# Shaping a nanobody against a DUF1801 protein

The target is a DUF1801 domain-containing protein from Bacteroidota: MLNAVDSFYFKQPEPNQSCLLALRDFILQQDTRITESLKWGTPCFSFRNRMFCFLALTKAPQVPYLLLVEGHRIEHPLLEVGTRKRMKSLTIDPTQDLPFAPIQDILDATLHLYQSGQIKSK

The starting binder is a nanobody (VHH): QWQLVESGGGLVQAGGSLRLSCTASGFTGRILLMGWYRQTAGNEREWVALILSNGRSGYADSVKGRFTISRDNAKNTVYLQMNSLKPEDTAVYYCTALAAIGAFRAKRYWGQGTPVTVSS

Predicted structure:
């Protein structure tokens, strides 16, 4: 039986569904201690019960993006601030192969904050 | 070469049953999900059912309670048991798989389709 998090992914039309599912798999592969839950209607990934990123969609048009909870602690040329004070986002073109190198760099940087203890577990 | 090979389609009377199968051959990566879509002439493909690598499954509202998807991971095969078939279920049924190839790509694959006709 699909849970609420699974249902978020399966409701998405293509090409967003395939893109989001690939991102989901890639994020979960980074560390076996990463868990996933639904928060504010969107998939949220946590390390030892501390949220580190979300997978979300912009409004019209709906485009996938990663939202980094501790974005203010991370510098990367592709991270966008928008009107946010803490979080930063990375927009993903769902019609192309995943941009592996920048996604990996950003995930490494954000997870390091949690793995090193700079952001304390719960 | 990645191939999805469907079988099990055919002609059946309303109220009857069919079991579709789809085997992924030539696979060398991770299969994230497998599933079924269907298509009638002049329309877009419509989602029917799918199953995740962890065994969780989901269904379109139009088939809930009548169709069951299952997976044999050892054979990279997915099955769709279709019960209580209705003329509205008449379509070409396409198997699909989403596969992660290494850490760099995810690709969606489609079978060639298997026709299902449900007569009244």
């Amino acid at each position: 039986m699909l849970n609420a998090v699974d249902s978020f992914y399966f409701k998405q039309p293509e090409p967003n569904q395939s893109c989001l599912l690939a991102l989901r798999d890639f994020i979960l592969q980074q560390d076996t201690r990463i868990t996933e839950s639904l928060k504010w209607g969107t998939p949220c990934f946590s390390f030892r019960n501390r949220m580190f990123c979300f997978l979300a969609l912009t409004k019209a048009p709906q485009v996938p993006y990663l939202l980094l909870v501790e974005g203010h602690r991370i510098e990367h040329p592709l991270l966008e601030v928008g009107t946010r004070k803490r979080m930063k986002s990375l927009t993903i073109d769902p019609t192309q192969d995943l941009p592996f190198a920048p996604i990996q760099d950003i995930l490494d940087a954000t997870l390091h904050l949690y793995q090193s203890g700079q952001i304390k577990s719960k | 070469q990645w191939q999805l090979v469907e079988s099990g389609g055919g002609l059946v009377q309303a109220g009857g049953s069919l079991r579709l199968s789809c085997t992924a051959s030539g696979f060398t990566g991770r299969i994230l999900l497998m599933g079924w879509y269907r298509q009638t002439a002049g329309n877009e493909r419509e989602w029917v059912a799918l199953i995740l690598s962890n065994g969780r499954s989901g269904y379109a509202d139009s088939v809930k309670g009548r169709f069951t998807i299952s997976r044999d991971n050892a054979k990279n095969t997915v099955y769709l048991q279709m019960n209580s078939l209705k003329p509205e279920d008449t379509a070409v049924y396409y198997c699909t798989a989403l596969a992660a190839i290494g850490a760099f790509r995810a690709k969606r694959y489609w079978g060639q389709g298997t026709p299902v006709t449900v007569s009244s």

The site is largely helical. On the target, Phe10, Leu21 and Ala22 offer nonpolar surface, as does a group formed by Phe26, Leu98, Phe100 and Ile103. Its polar residues include Gln17, Ser18 and the acidic Asp6, Glu14, Asp25 and Asp97. The nanobody approaches with all three binding loops, CDR1, CDR2 and CDR3.

All structures and effects here are predictions, and none rests on a binding measurement. Residues are numbered sequentially along each chain, not by an antibody scheme. Every change is made in the binder, and each design is compared with the reference, the best design so far.

## Acidic residues and the surface around target Phe100

Design 1, Arg56Asn/Lys107Arg, leaves predicted affinity essentially unchanged. In CDR2, Asn56 replaces a salt bridge to target Asp6 with a hydrogen bond and removes a positive charge from beside target Arg24. Contacts with target Met1 and Leu2 are lost, while Arg107 in CDR3 only grazes target Asp97. Gains and losses may cancel, and the starting sequence remains the reference.

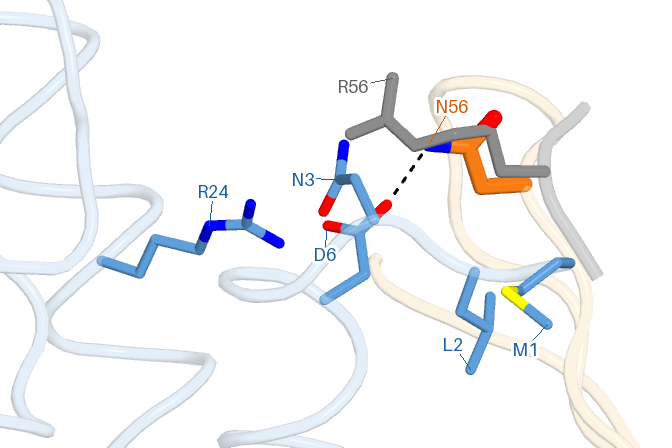
Arg56Asn near target Met1, Asp6 and Arg24, with the old side chain gray, the new one orange and target residues blue. Each close-up shows one of several predicted models, with close polar atoms joined by dashes; the description keeps to bonds found in a majority of the models.

Design 2 makes Ala100Ile/Phe104Ile in CDR3, and predicted affinity increases. Where Ala100 only brushes target Asp25, the larger Ile100 rests against target Ala22. Ile104 meets target Phe100, as the phenylalanine does. Better nonpolar packing is a plausible cause, although neither change can be credited alone. This design becomes the reference.

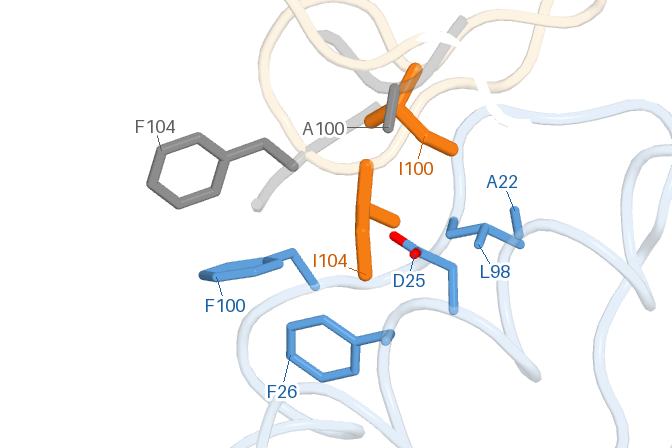
Ala100Ile/Phe104Ile near target Ala22, Asp25 and Phe100.

With Ala103Glu/Ile104Phe/Arg108Lys, design 3 has about the same predicted affinity. Glu103, like the alanine, hardly reaches target Phe100, while Phe104 maintains contact with that ring. Lys108 preserves the salt bridge to target Glu14 and the hydrogen bond to target Gln17. Binder Ile100 leaves target Ala22, at no evident net cost. The changes are not kept.

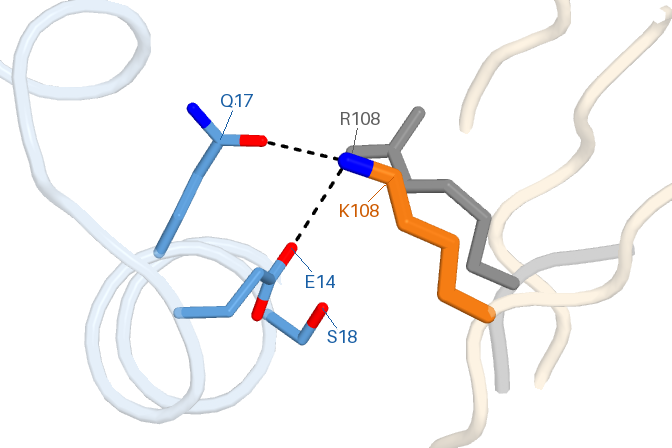
Arg108Lys near target Glu14, Gln17 and Ser18.

Design 4 combines Arg56Asn/Ala103Arg/Lys107Arg, and predicted affinity increases greatly. Asn56 hydrogen-bonds to target Asp6 without placing a like charge near target Arg24. Arg103 lies against target Phe100, and Arg107 forms a salt bridge with target Asp97, whereas the lysine has no stable partner. Framework Trp47 also gains contact with target Phe10, and binder Ile104 with target Ile103. Two of these changes bring no benefit in design 1, so the difference may lie in Arg103, the two isoleucines added since, or their combination. All three changes enter the reference.

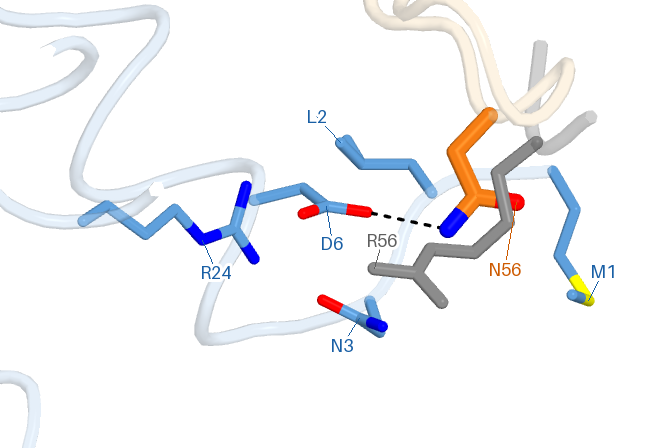
Arg56Asn beside target Met1, Leu2, Asp6 and Arg24.

## CDR3 packing and its neighbours

In design 5, Arg103Lys/Ile104Arg/Arg107Tyr, predicted affinity decreases sharply. The reference's Ile104 sits among target Phe26, Leu98, Phe100 and Ile103, but Arg104 abandons this cluster to pair with target Asp97. Tyr107 cannot keep its predecessor's salt bridge, and Lys103 scarcely meets target Phe100. The new ion pair apparently fails to repay these losses, and the reference stands.

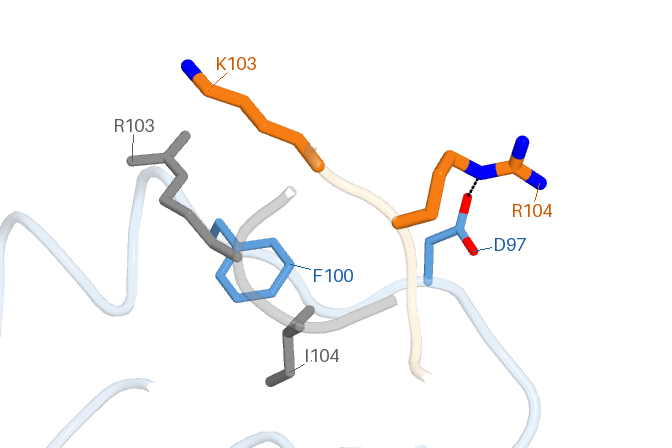
Ile104Arg/Arg103Lys near target Asp97 and Phe100, with the old binder superimposed on the new pose.

Design 6 carries Leu32Ile/Ile101Ser/Ile104Gly and shows a large decrease in predicted affinity. In CDR1, Ile32 adds contacts with target Leu21 and Ala22, while binder position 101 has no lasting contact either way. Gly104, having no side chain, gives up nearly all of the isoleucine's packing against the hydrophobic cluster. That is the likeliest cause, and the design is set aside.

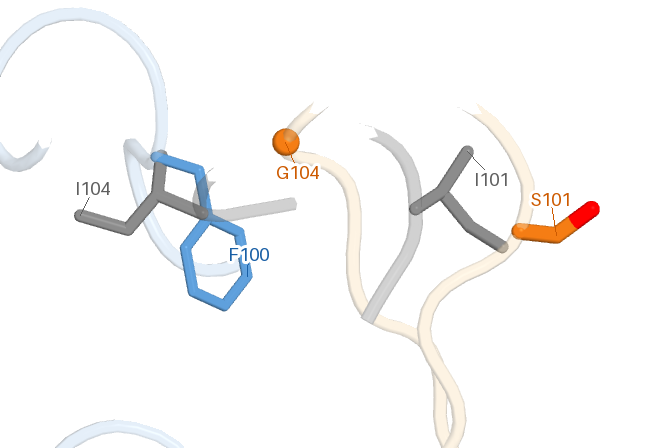
Ile104Gly/Ile101Ser with target Phe100, the old binder superimposed on the new pose.

For design 7, Asn56Arg/Ile104Phe, predicted affinity decreases steeply. Arg56 regains its salt bridge to target Asp6 but again approaches target Arg24. Phe104 touches the same cluster as isoleucine, plus target Pro99, so more contacts need not mean a better design. Charge repulsion or a poorer fit of the ring in this reference could contribute. Neither change is retained.

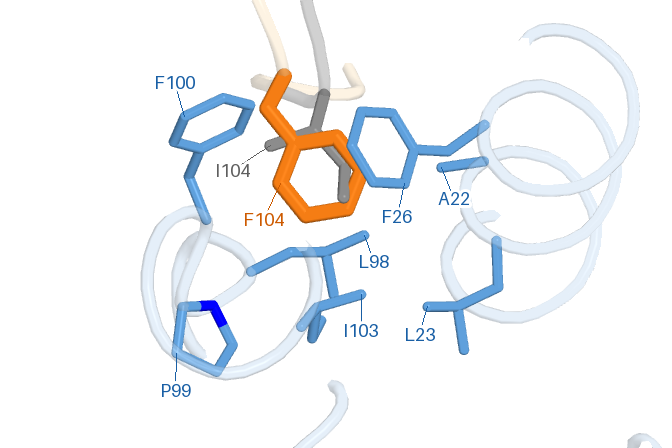
Ile104Phe among target Phe26, Leu98, Pro99, Phe100 and Ile103.

Design 8 introduces Leu32Phe/Leu98Tyr, and predicted affinity decreases greatly. Binder Leu98 lies against target Ser18 and Leu21, whereas Tyr98 meets target Ser18 and Ala22. Phe32 also reaches that alanine. The pose shifts, separating binder Ile100 from target Ala22 and binder Arg103 from target Phe100, although other contacts form. The rings may be too bulky for this helix face, and both leucines stay.

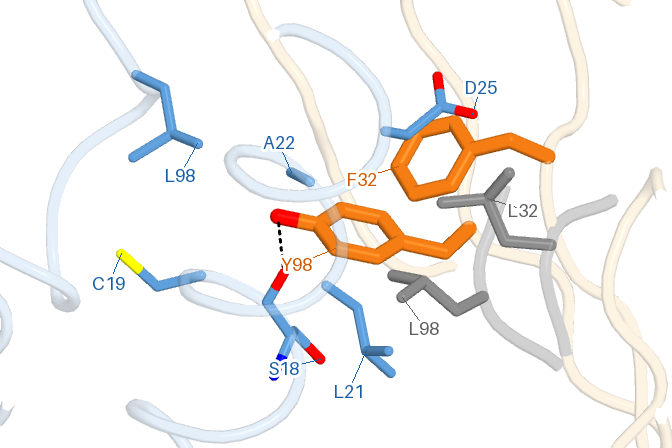
Leu32Phe/Leu98Tyr near target Ser18, Leu21, Ala22 and Asp25.

## Charged side chains across the site

Design 9 makes two conservative changes, Arg103Lys/Arg107Lys. Predicted affinity decreases. Lys103 only skims target Phe100, Lys107 loses the salt bridge to target Asp97, and binder Ile104 parts from target Ile103. Since charge is preserved, arginine's longer reach and flat guanidinium group probably matter at one or both positions. The reference keeps its arginines.

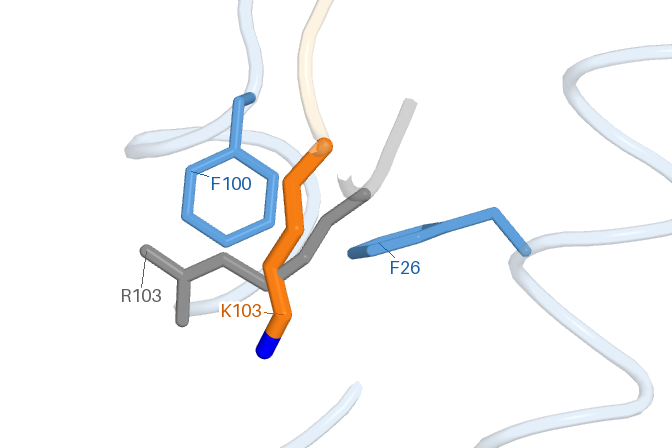
Arg103Lys near target Phe26 and Phe100.

With Ser57Asp/Arg103Ser/Arg105Asn in design 10, predicted affinity holds roughly steady. In CDR2, Asp57 turns glancing contacts into hydrogen bonds with the backbone of target Met1 and Leu2. Ser103 still lies against target Phe100. Asn105 trades a salt bridge to target Asp97 for a hydrogen bond to the backbone of target Leu98. Both arginines thus seem replaceable in this combination, but the reference is unchanged.

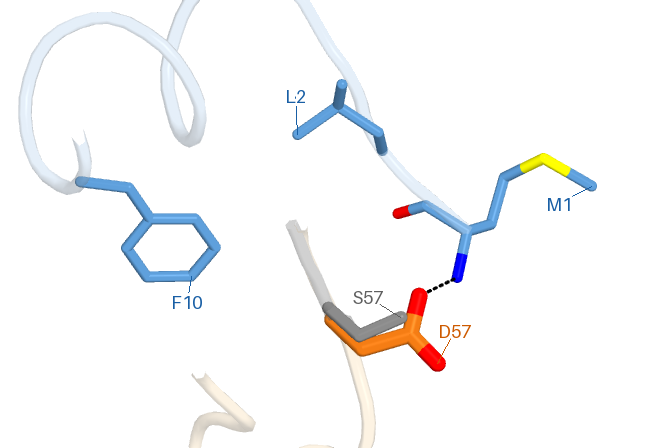
Ser57Asp near target Met1, Leu2 and Phe10.

Design 11, Leu50His/Gly58Gln/Arg108Lys, brings a large decrease in predicted affinity. His50 puts a more polar group against target Phe10, and Gln58 contacts target Leu2. Lys108 keeps the salt bridge to target Glu14 but loses hydrogen bonds to target Gln17 and Ser18. Binder Ile104 also comes away from target Phe26, Leu98 and Phe100. The losses cannot be assigned to one change, and none of the three is kept.

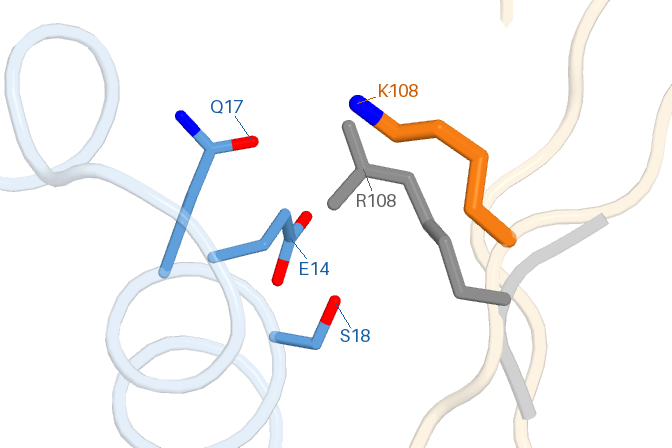
Arg108Lys beside target Glu14, Gln17 and Ser18.

Design 12 carries Arg30Tyr/Gly102Ser, and its predicted affinity increases. In CDR1, Tyr30 gives up a salt bridge to target Asp25 and only grazes that residue. Ser102, like the glycine, makes no persistent target contact. Binder Leu32 gains packing against target Leu21, but the contacts do not clearly explain the improvement. Both changes pass into the new reference.

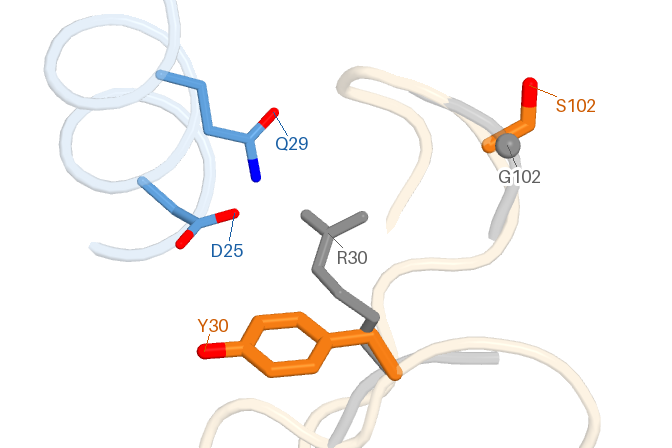
Arg30Tyr/Gly102Ser with target Asp25 and Gln29.

## CDR3 from target Phe100 to Glu14

In design 13, Gly58Tyr/Arg103Lys/Ile104Asn, predicted affinity decreases greatly. The complex cannot be modelled reliably, so the new contacts are unknown. In the reference, Gly58 lies near target Phe10, Arg103 meets target Phe100 and Ile104 occupies the hydrophobic cluster. Added bulk at 58 or a polar amide at 104 might disrupt this arrangement. The reference stands.

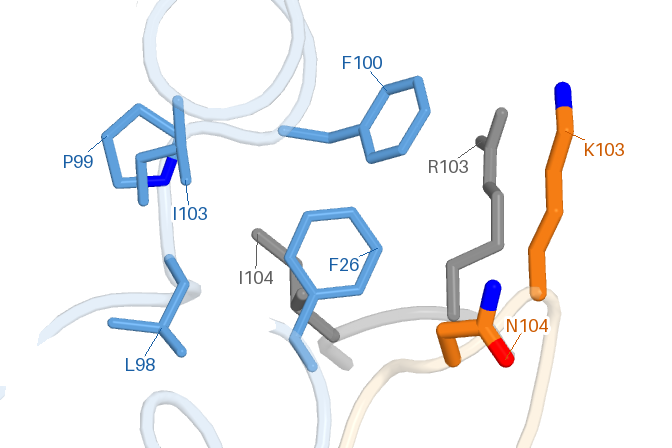
Ile104Asn/Arg103Lys superimposed on the reference pose, near target Phe26, Leu98 and Phe100.

Design 14 makes Tyr30Arg/Ile104Phe/Arg108Lys, and a steep decrease in predicted affinity follows. Arg30 restores the salt bridge to target Asp25, and Phe104 keeps the isoleucine's partners. However, Lys108 lacks the hydrogen bond to target Ser18, and binder Ile100 leaves target Ala22. The same changes at 104 and 108 are tolerated in design 3, so their cost may depend on context, or Arg30 may contribute. The design is dropped.

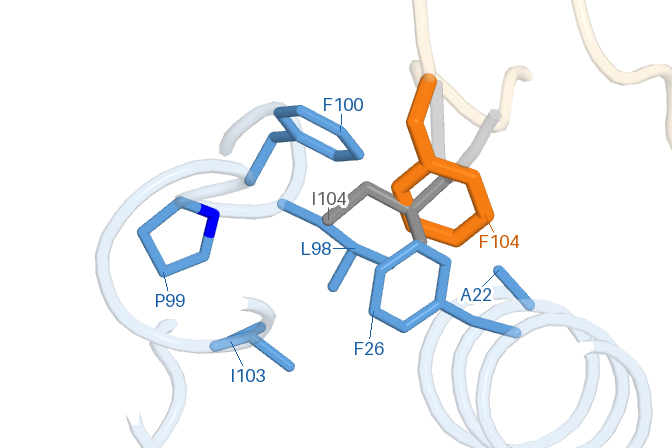
Ile104Phe among target Ala22, Phe26, Leu98 and Phe100.

With Leu98Ser/Arg108Lys, design 15 shows a sharp decrease in predicted affinity. Ser98 hydrogen-bonds to target Ser18 but surrenders the leucine's packing there and against target Leu21. Lys108 loses its own bond to target Ser18. Despite new contacts in CDR1 and CDR2, binder Arg103 and Ile104 lose packing, which suggests that CDR3 is less well seated. Neither change is carried forward.

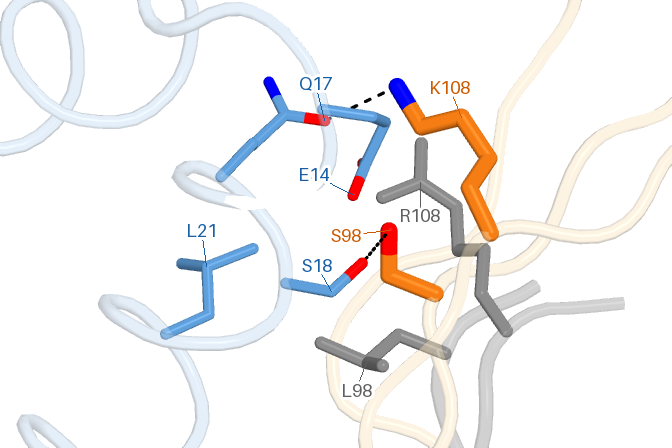
Leu98Ser/Arg108Lys near target Glu14, Gln17, Ser18 and Leu21.

## The surface around target Phe10

Design 16 introduces Leu33Trp/Arg103Phe. Predicted affinity decreases greatly, and no dependable pose emerges. In the reference, Leu33 of CDR1 touches both target Phe10 and Leu21, where tryptophan may be too large. An effect of Phe103, which replaces a residue lying against target Phe100, cannot be excluded. The reference is retained.

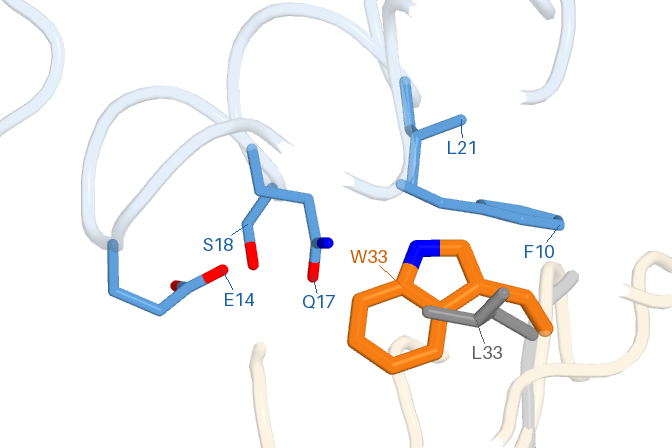
Leu33Trp superimposed on the reference pose, near target Phe10, Gln17 and Leu21.

For design 17, Leu52His/Arg108Ser, the decrease in predicted affinity is large, and the binder's placement is uncertain. Histidine replaces a nonpolar CDR2 partner of target Phe10. Serine is uncharged and probably too short to reproduce arginine's links to target Glu14, Gln17 and Ser18. Either change could be responsible, and both are discarded.

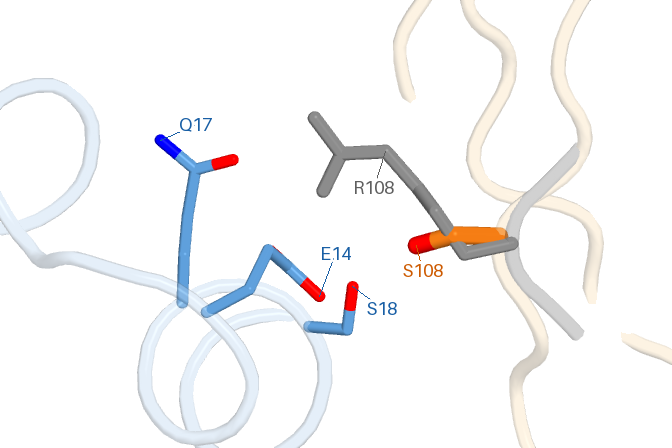
Arg108Ser superimposed on the reference pose, near target Glu14, Gln17 and Ser18.

Design 18 makes Leu52Tyr/Ser57Thr in CDR2, and predicted affinity decreases sharply. Tyr52 stays against target Phe10 and adds hydrogen bonds to target Asp6 and Arg24, but binder Asn56 loses its bond to that aspartate. Thr57 lacks even the serine's faint contact with target Phe10. The tyrosine may displace a better arrangement, although the contacts alone do not account for so large an effect. The changes are not kept.

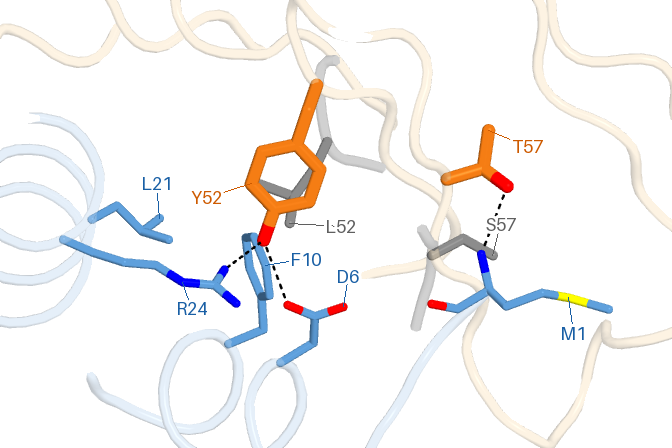
Leu52Tyr/Ser57Thr near target Asp6, Phe10 and Arg24.

## The whole interface

The best design overall is design 12, which carries Arg30Tyr/Arg56Asn/Ala100Ile/Gly102Ser/Ala103Arg/Phe104Ile/Lys107Arg. Its predicted affinity is far higher than that of the starting nanobody, and its interface is modelled with confidence.

Its sequence is: QWQLVESGGGLVQAGGSLRLSCTASGFTGYILLMGWYRQTAGNEREWVALILSNGNSGYADSVKGRFTISRDNAKNTVYLQMNSLKPEDTAVYYCTALAIISRIRARRYWGQGTPVTVSS

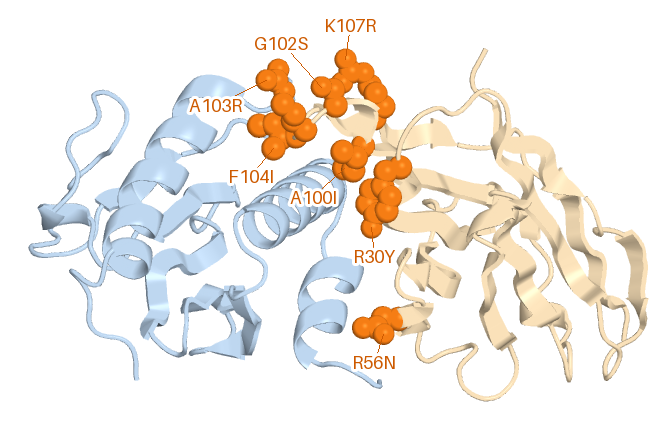
The final complex, with the target pale blue, the binder pale orange and side chains that differ from the start as orange spheres.

The predictions favor medium-sized aliphatic side chains against this target's nonpolar surfaces. Binder Ile104 meets target Phe26, Leu98 and Phe100. Binder Leu32, Leu98 and Ile100 cover the helix around target Leu21 and Ala22, while binder Leu33, Leu50 and Leu52 join framework Trp47 around target Phe10.

For polar contacts, they favor binder Arg108 facing target Glu14, Gln17 and Ser18, binder Arg107 paired with target Asp97, and a neutral Asn56 that bonds to target Asp6 without repelling target Arg24. Binder Arg103 and Arg105 also make contacts, but can give way to smaller polar residues in at least one combination. The salt bridge from binder position 30 appears dispensable.

The predictions disfavor designs with glycine or a polar or charged residue at 104, or with aromatic or polar replacements for the interface leucines. Lysine at 103 also accompanies losses, as do phenylalanine at 104 and lysine at 108 once the changes of design 4 are in place. Because every design alters several residues, these preferences are inferences. Together they suggest that an extra salt bridge or hydrogen bond seldom makes up for disturbed hydrophobic packing at this site.